# A minibinder for SecB, edit by edit

The starting design is an 86-residue minibinder that lays two helices against SecB, a subunit of the bacterial preprotein translocase.

Target sequence: MQSASFSIINYQFDEVYINLHNYKEGDLGILFTTKGVFQKDKKVFELIFSVSLQHENTEPFVRINCKGLFEFKNVETIEDIPDFFYKNSIAILFPYVRAYISLVTTQANVPGIILPTYNLSSLEEKLRNNTTEA

Starting design: GIEVEHDMGGYSEQFFERLRQYLEDAFEDFMALFPNASDEEIKEQLKQAAHDFLRLNAGPELEVEVDVEVDEDEIVVRVRRLNPNQ

A model of the two together, with the target as the first chain:
Amino acid sequence: MQSASFSIINYQFDEVYINLHNYKEGDLGILFTTKGVFQKDKKVFELIFSVSLQHENTEPFVRINCKGLFEFKNVETIEDIPDFFYKNSIAILFPYVRAYISLVTTQANVPGIILPTYNLSSLEEKLRNNTTEA
Amino acid sequence: GIEVEHDMGGYSEQFFERLRQYLEDAFEDFMALFPNASDEEIKEQLKQAAHDFLRLNAGPELEVEVDVEVDEDEIVVRVRRLNPNQ
């Protein structure tokens, strides 16, 4: 095998914060962030995808972390990670994040929120810029 | 739309409907990131998404071959089991 490839090992919502005391009427703000840690010895990439929901001029009423774990073949260092990984990994993980936000908001008995796709290009740039080697 | 075809006994049709819906969601997200993606890039993304879904939801020991056919109006994802009785 000469070309680099990757597979997801697992994903987990490892931090979930809900505080409806902060829920108000107003324009909804959605903040997405991504961060990565590449474990060189194991050839495993930890993608941390974070979402915060807040109304204008308020603190977040929902904040979640999703951790996706990916393994590579034919990758030795962070520089070997193929360019397509940074986009494909986000696209693979995002449906789970979208579903979870919809579940959390609906079960909290506030109007359900379905995350749009419009901010995905900025997430790739954030992932590239916030990825470190451990 | 995306259609899924498979030869895998032991899984419900609802399981493969979950796969189909996941693939539609992942495809929409991929196209938002790569609006000018080639057919080859689309095929590779969908193969990756199908393998990843199956690994997460059917287990890492399941070995499959995934083929993707892309036409202007239709995408067909075909899943073939490679080692049913190991």
């Amino acid at each position: 095998m000469q070309s680099a490839s990757f597979s997801i090992i697992n994903y987990q919502f490892d931090e979930v914060y809900i505080n409806l005391h902060n829920y108000k009427e107003g324009d909804l703000g959605i903040l997405f962030t991504t961060k990565g840690v590449f474990q060189k010895d194991k050839k495993v990439f930890e993608l941390i995808f974070s979402v915060s929901l807040q109304h204008e001029n308020t603190e977040p009423f929902v904040r979640i972390n999703c951790k996706g774990l990916f393994e590579f073949k034919n990758v030795e260092t962070i520089e070997d990670i193929p360019d397509f990984f940074y986009k494909n990994s986000i696209a693979i993980l995002f449906p789970y994040v979208r579903a979870y936000i919809s579940l959390v908001t609906t079960q909290a008995n506030v109007p359900g929120i379905i995350l749009p796709t419009y901010n995905l290009s900025s997430l790739e740039e954030k992932l590239r810029n916030n990825t470190t080697e451990a | 739309g995306i259609e899924v075809e498979h030869d895998m006994g032991g899984y419900s049709e609802q399981f493969f409907e979950r796969l189909r819906q996941y693939l539609e969601d992942a495809f929409e997200d991929f196209m938002a990131l790569f609006p000018n993606a080639s057919d080859e890039e689309i095929k590779e993304q969908l193969k990756q998404a199908a393998h990843d879904f199956l690994r997460l939801n059917a287990g890492p020991e399941l070995e499959v071959e995934v083929d993707v056919e892309v036409d202007e109006d239709e995408i067909v994802v075909r899943v073939r089991r490679l080692n049913p009785n190991q």

The binder's first helix sets Tyr22, Asp25, Asp29 and Leu33 along a helical stretch of SecB between Lys87 and Arg98. Its second helix brings Gln48, Asp52 and Leu56 to a target strand running from Phe6 to Tyr11. All structures and binding outcomes here are computed, not measured.

1. Is the D29L variant better, worse or the same as the starting design for binding SecB? Worse, by prediction. The binder's Asp29 lies against the target's Ala91, Phe94 and Leu120 and forms a salt bridge with its Arg98. Leucine cannot make that bridge, but the variant has no reliably modelled placement, so the cause remains uncertain.

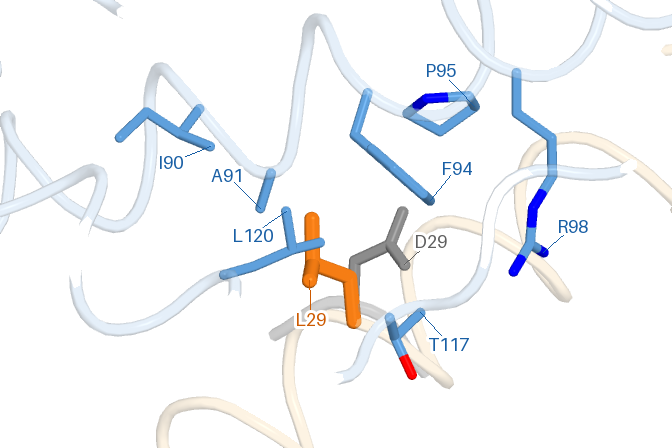
D29L, with the old side chain gray, the new one orange and target residues, including Ala91, Phe94 and Arg98, blue. These views use one predicted model apiece and draw its polar contacts as dashes; a bond that most other predictions lack is treated as absent in the text.

2. True or false: D29I makes the design a weaker binder? False; predicted binding barely shifts. Isoleucine keeps the nonpolar contacts and adds the target's Pro95, while the binder's Asp25 and Glu28 take over the pairing with SecB's Arg98. The second helix loses hydrogen bonds to the target strand, which may cancel those gains. The starting design stays.

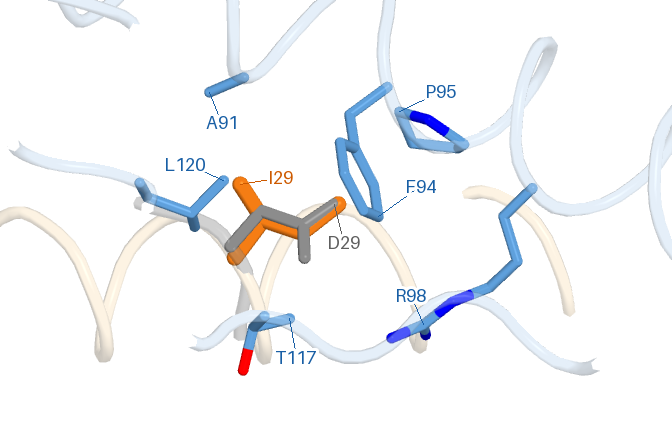
D29I among the target's Ala91, Phe94, Pro95, Arg98 and Leu120.

3. Should we worry that Y22F might harm binding? Yes, binding is predicted to worsen. Tyr22, in the binder's first helix, rests on the target's Pro95 and Tyr96 and hydrogen-bonds to the backbone of its Ile92. Phenylalanine lacks only the hydroxyl, which suggests that this bond matters, although the variant cannot be positioned on SecB with confidence.

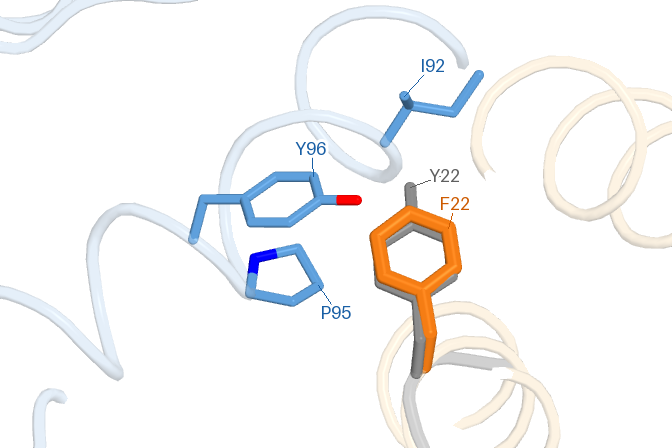
Y22F, laid onto the earlier design's pose, with the target's Ile92, Pro95 and Tyr96.

4. Does N57H damage binding to SecB? It doesn't; predicted binding improves. Asn57, in the binder's second helix, only grazes the target's Tyr96, whereas histidine forms a hydrogen bond with it. The ring probably carries a nitrogen to where the shorter amide cannot reach. This variant becomes the best design so far.

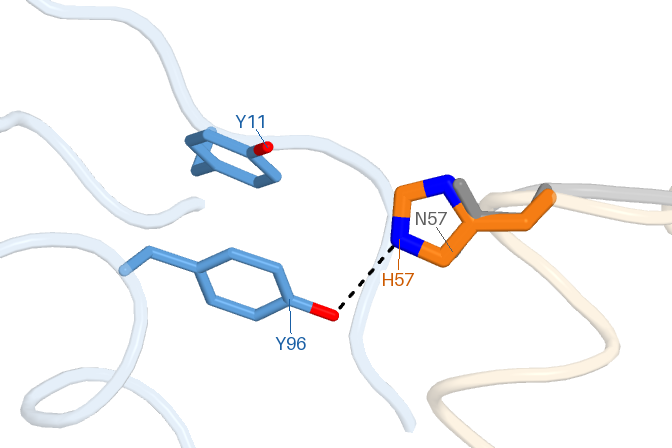
N57H beside the target's Tyr11 and Tyr96.

5. How does D29A alter the way the binder recognises SecB? Modelled recognition improves greatly. Alanine keeps contact with the target's Ala91 and Phe94 while giving up its Leu120 and Arg98. The binder's Asp25 and Glu28 pair with that arginine instead, and Glu28 also hydrogen-bonds to the target's Thr117, though the binder's Asp52 loses its bond to the strand. Removing a charge from a nonpolar patch plausibly helps, but leucine and isoleucine do that without benefit, so small size seems to matter too. D29A is carried forward with N57H.

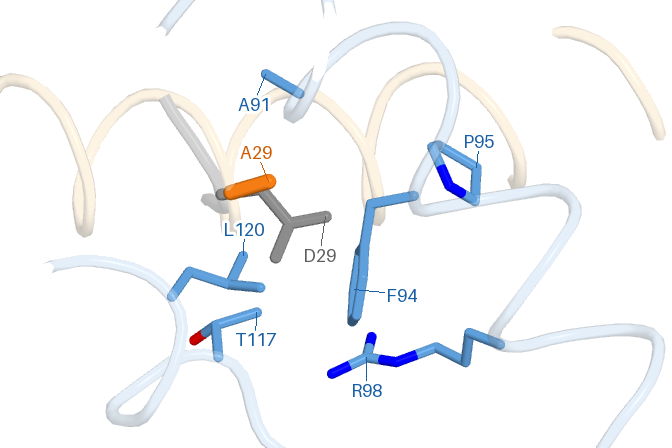
D29A with the target's Ala91, Phe94, Arg98 and Thr117.

6. Would the D52V variant bind less well than the best design so far? No, it is expected to bind about as well. In the binder's second helix, Asp52 now simply leans on the target's Ile8, and valine reaches its Ile92 too. That suits a nonpolar side chain, but the binder's Phe30 and Phe34 lose contacts with the target helix, perhaps offsetting the gain. The edit is not kept.

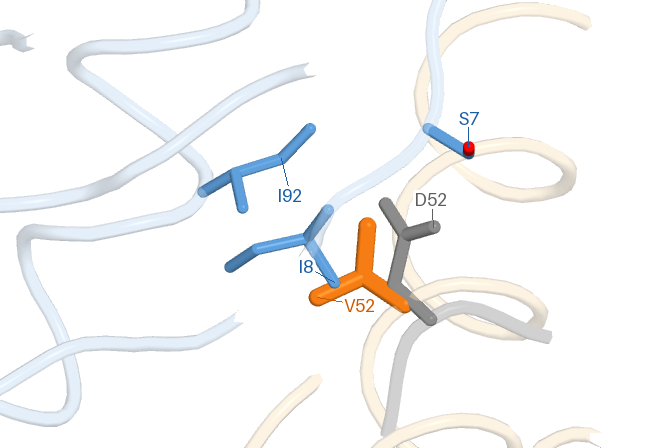
D52V near the target's Ser7, Ile8 and Ile92.

7. Is the A49Y variant better, worse or the same as the best design so far? About the same, by prediction. Ala49, in the binder's second helix, hardly reaches the target's Ile92; tyrosine lies against it and hydrogen-bonds to the target's Asn88. Meanwhile the binder's Phe30 loses contacts and its Gln48 loses a hydrogen bond, so the ring appears to trade one set of interactions for another. Alanine stays.

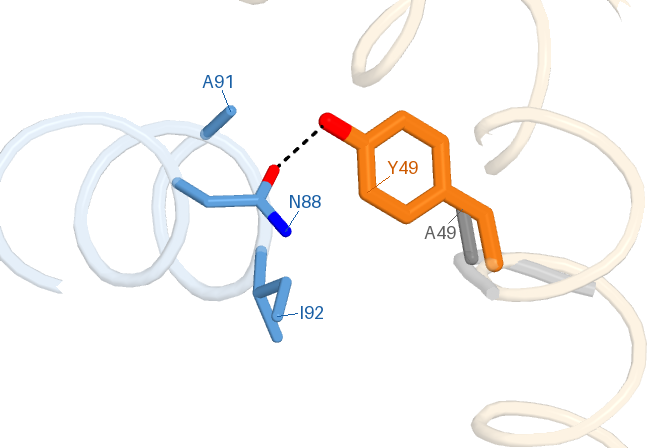
A49Y with the target's Asn88, Ala91 and Ile92.

8. True or false: F34Y and R55L together weaken binding? False; computed binding hardly moves. In a binder loop, Tyr34 keeps phenylalanine's contacts with the target's Lys87 and Asn88 and adds a hydrogen bond to the latter. In the second helix, Leu55 gives up arginine's hydrogen bond to the target's Ser7 and salt bridge with its Glu71. Gain and loss may balance, but neither edit is tested alone, and neither is kept.

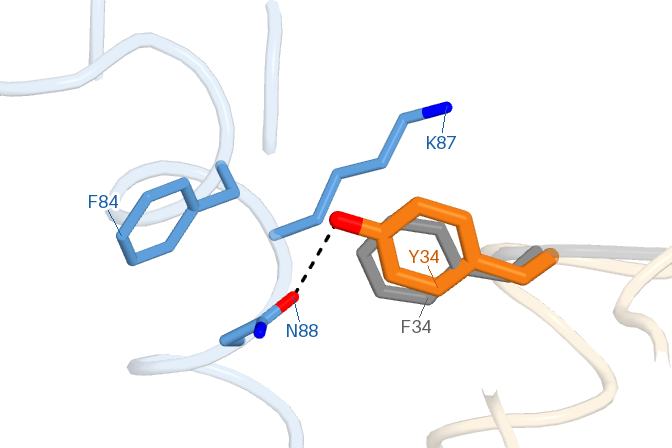
F34Y beside the target's Phe84, Lys87 and Asn88.

9. Is there reason to fear that L56F hurts binding? Yes, binding is predicted to worsen. Leu56, in the binder's second helix, nestles among the target's Ile8, Ile9, Tyr11 and Tyr96. Phenylalanine gains the target's Asn10 but loses its Tyr96, and the binder's Phe30 and Gln48 lose interactions as well. The broad ring probably fits less well between strand and helix.

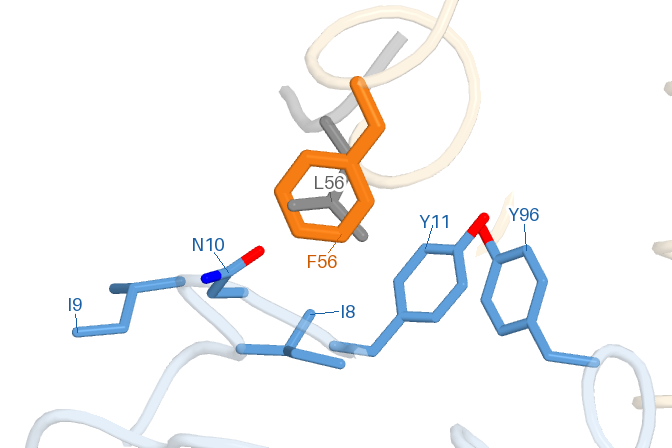
L56F among the target's Ile8, Ile9, Asn10, Tyr11 and Tyr96.

10. Does D52I damage binding to SecB? It doesn't; predicted binding is stable. Like valine, isoleucine adds the target's Ile92 to aspartate's contact with Ile8, while contacts slip elsewhere, here at the binder's Phe30 and Leu56. A branched nonpolar side chain seems to bring no net gain at this position, and the edit is left behind.

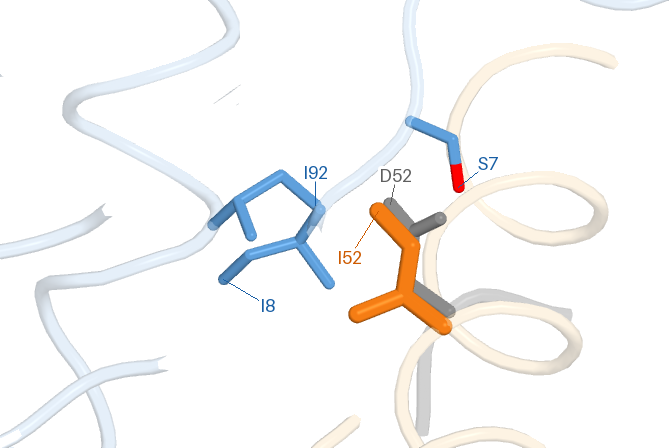
D52I near the target's Ser7, Ile8 and Ile92.

11. How does Q48Y alter the way the binder recognises SecB? Modelled recognition is essentially unchanged. Gln48, in the binder's second helix, lies against the target's Phe6 and hydrogen-bonds to its backbone. Tyrosine does both and also meets the target's Ile92, while the binder's Leu56 parts from SecB's Tyr96. Either side chain apparently serves, and glutamine stays.

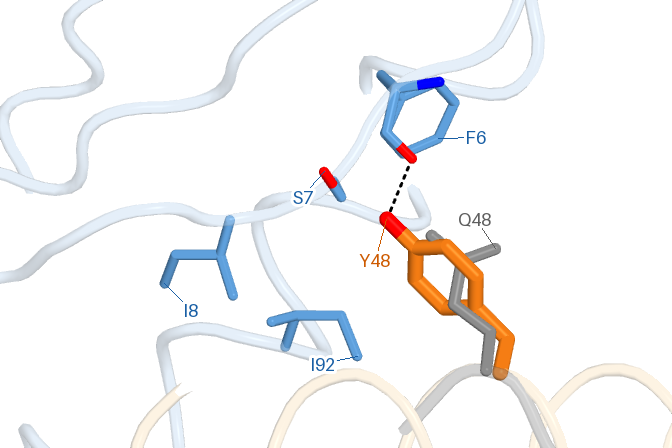
Q48Y with the target's Phe6, Ser7, Ile8 and Ile92.

12. Would the E28F variant bind less well than the best design so far? Yes, it is expected to bind less well. Glu28, in the binder's first helix, makes a salt bridge with the target's Arg98 and a hydrogen bond to its Thr117. Phenylalanine can make neither and only skims the threonine, so the likely cause is polar bonding lost with little in return.

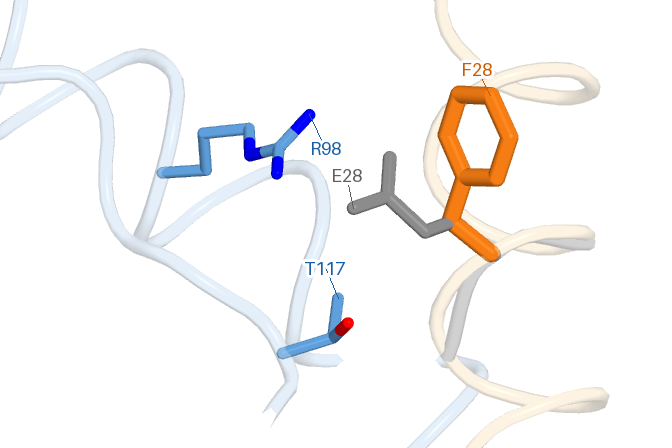
E28F beside the target's Arg98 and Thr117.

13. Is the variant with Q45F and D52A better, worse or the same as the best design so far? Better, by prediction. Both edits lie in the binder's second helix. Gln45 scarcely meets the target's Asn88, whereas phenylalanine settles against it and the nearby Ala91. Alanine at 52 sheds a charge beside the target's Ile8 and touches it only lightly. The binder's Gln48 gains a hydrogen bond to SecB's Asn88 and contact with its Ile92, although the binder's Phe30 and Leu33 lose interactions. The added ring, the removed charge or both may be responsible, and the pair is carried forward.

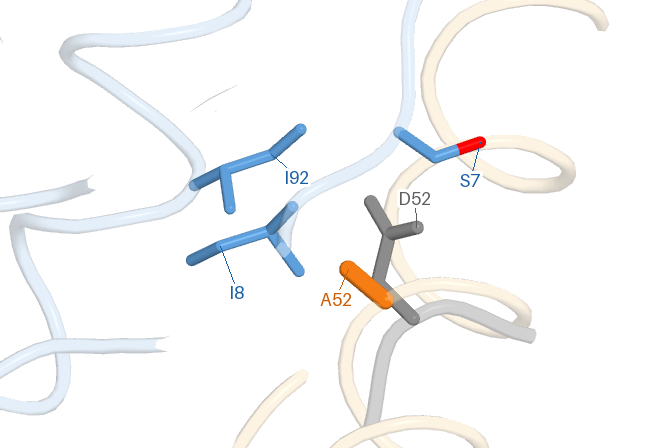
D52A near the target's Ser7, Ile8 and Ile92.

14. True or false: L56I makes the design a weaker binder? False; predicted binding stays about level. Isoleucine drops leucine's contact with the target's Asn10 but holds its Ile8, Tyr11 and Tyr96. Unlike phenylalanine, it still spans strand and helix, which may be why it is tolerated. Leucine stays.

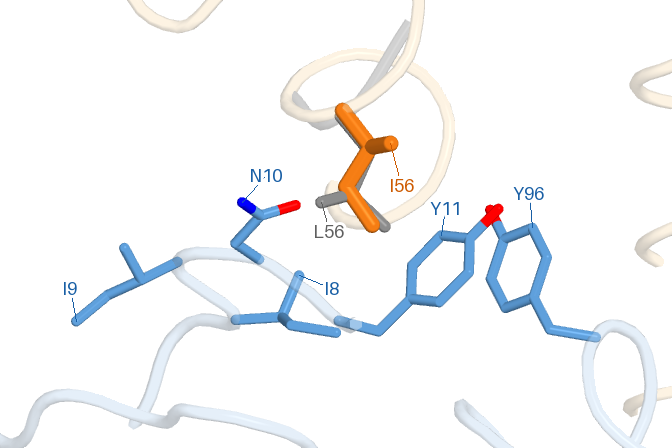
L56I among the target's Ile8, Asn10, Tyr11 and Tyr96.

15. Should we be concerned that L33R might spoil binding? Yes, binding is predicted to weaken. Leu33, in the binder's first helix, sits among the target's Lys87, Ile90, Ala91 and Leu120. Arginine leaves the first three and forms a salt bridge with the target's Glu124. That charge pair apparently fails to repay the lost nonpolar packing.

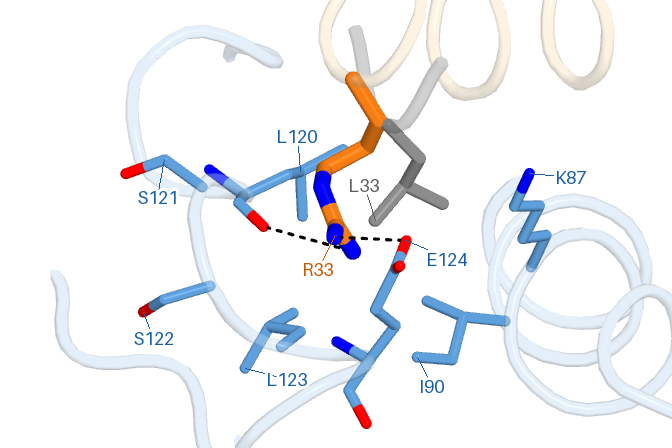
L33R with the target's Lys87, Ile90, Leu120 and Glu124.

16. Does H57E damage binding to SecB? It doesn't; computed binding holds steady. Glutamate loses histidine's snug contact with the target's Tyr96 but keeps the hydrogen bond to it. Asparagine lacks that bond and fares worse than histidine, so the bond seems more important than the ring. Histidine is retained.

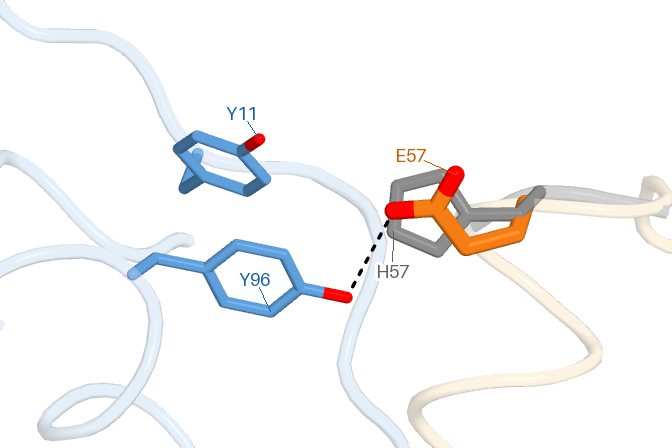
H57E beside the target's Tyr11 and Tyr96.

17. How does A32G alter the way the binder recognises SecB? Predicted recognition is much the same. Ala32, in the binder's first helix, rests on the target's Thr117, while glycine only brushes that loop. The methyl group seems to contribute little, and the edit is not kept.

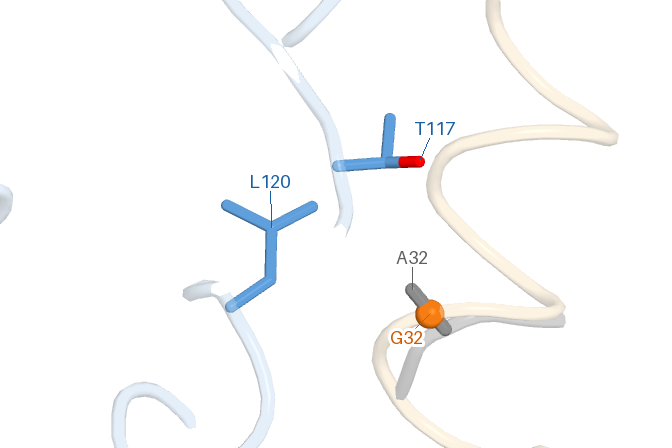
A32G near the target's Thr117 and Leu120.

The best design overall is variant 13, which carries D29A, Q45F, D52A and N57H and is predicted to bind far better than the starting design.

Its sequence: GIEVEHDMGGYSEQFFERLRQYLEDAFEAFMALFPNASDEEIKEFLKQAAHAFLRLHAGPELEVEVDVEVDEDEIVVRVRRLNPNQ

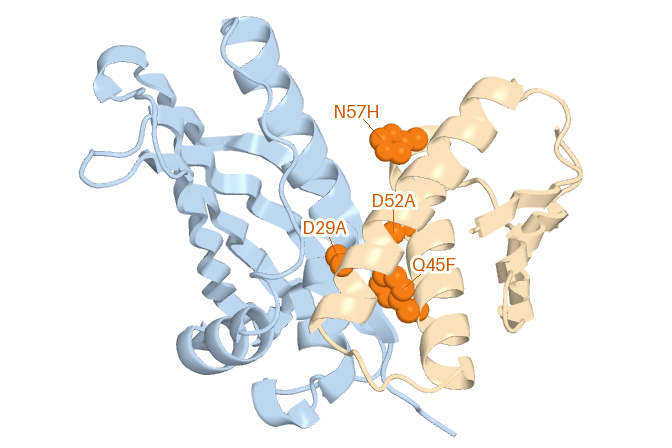
The final complex, with SecB pale blue, the binder pale orange and the side chains that differ from the start as orange spheres.

On the binder's first helix, the predictions favor a small alanine at 29 against SecB's Ala91 and Phe94, with the acidic Asp25 and Glu28 placed to meet the target's Arg98. They also favor tyrosine at 22, whose hydroxyl reaches the target's backbone, and leucine at 33 for the largely nonpolar patch around SecB's Ile90 and Leu120.

On the second helix, they favor leucine or isoleucine at 56, a hydrogen-bond partner for the target's Tyr96 at 57 (histidine or glutamate), and Phe45 together with Ala52. Binder positions 32, 48 and 49 tolerate the edits tried. The changes to avoid, on these predictions, are phenylalanine at 22, 28 or 56, leucine at 29 and arginine at 33.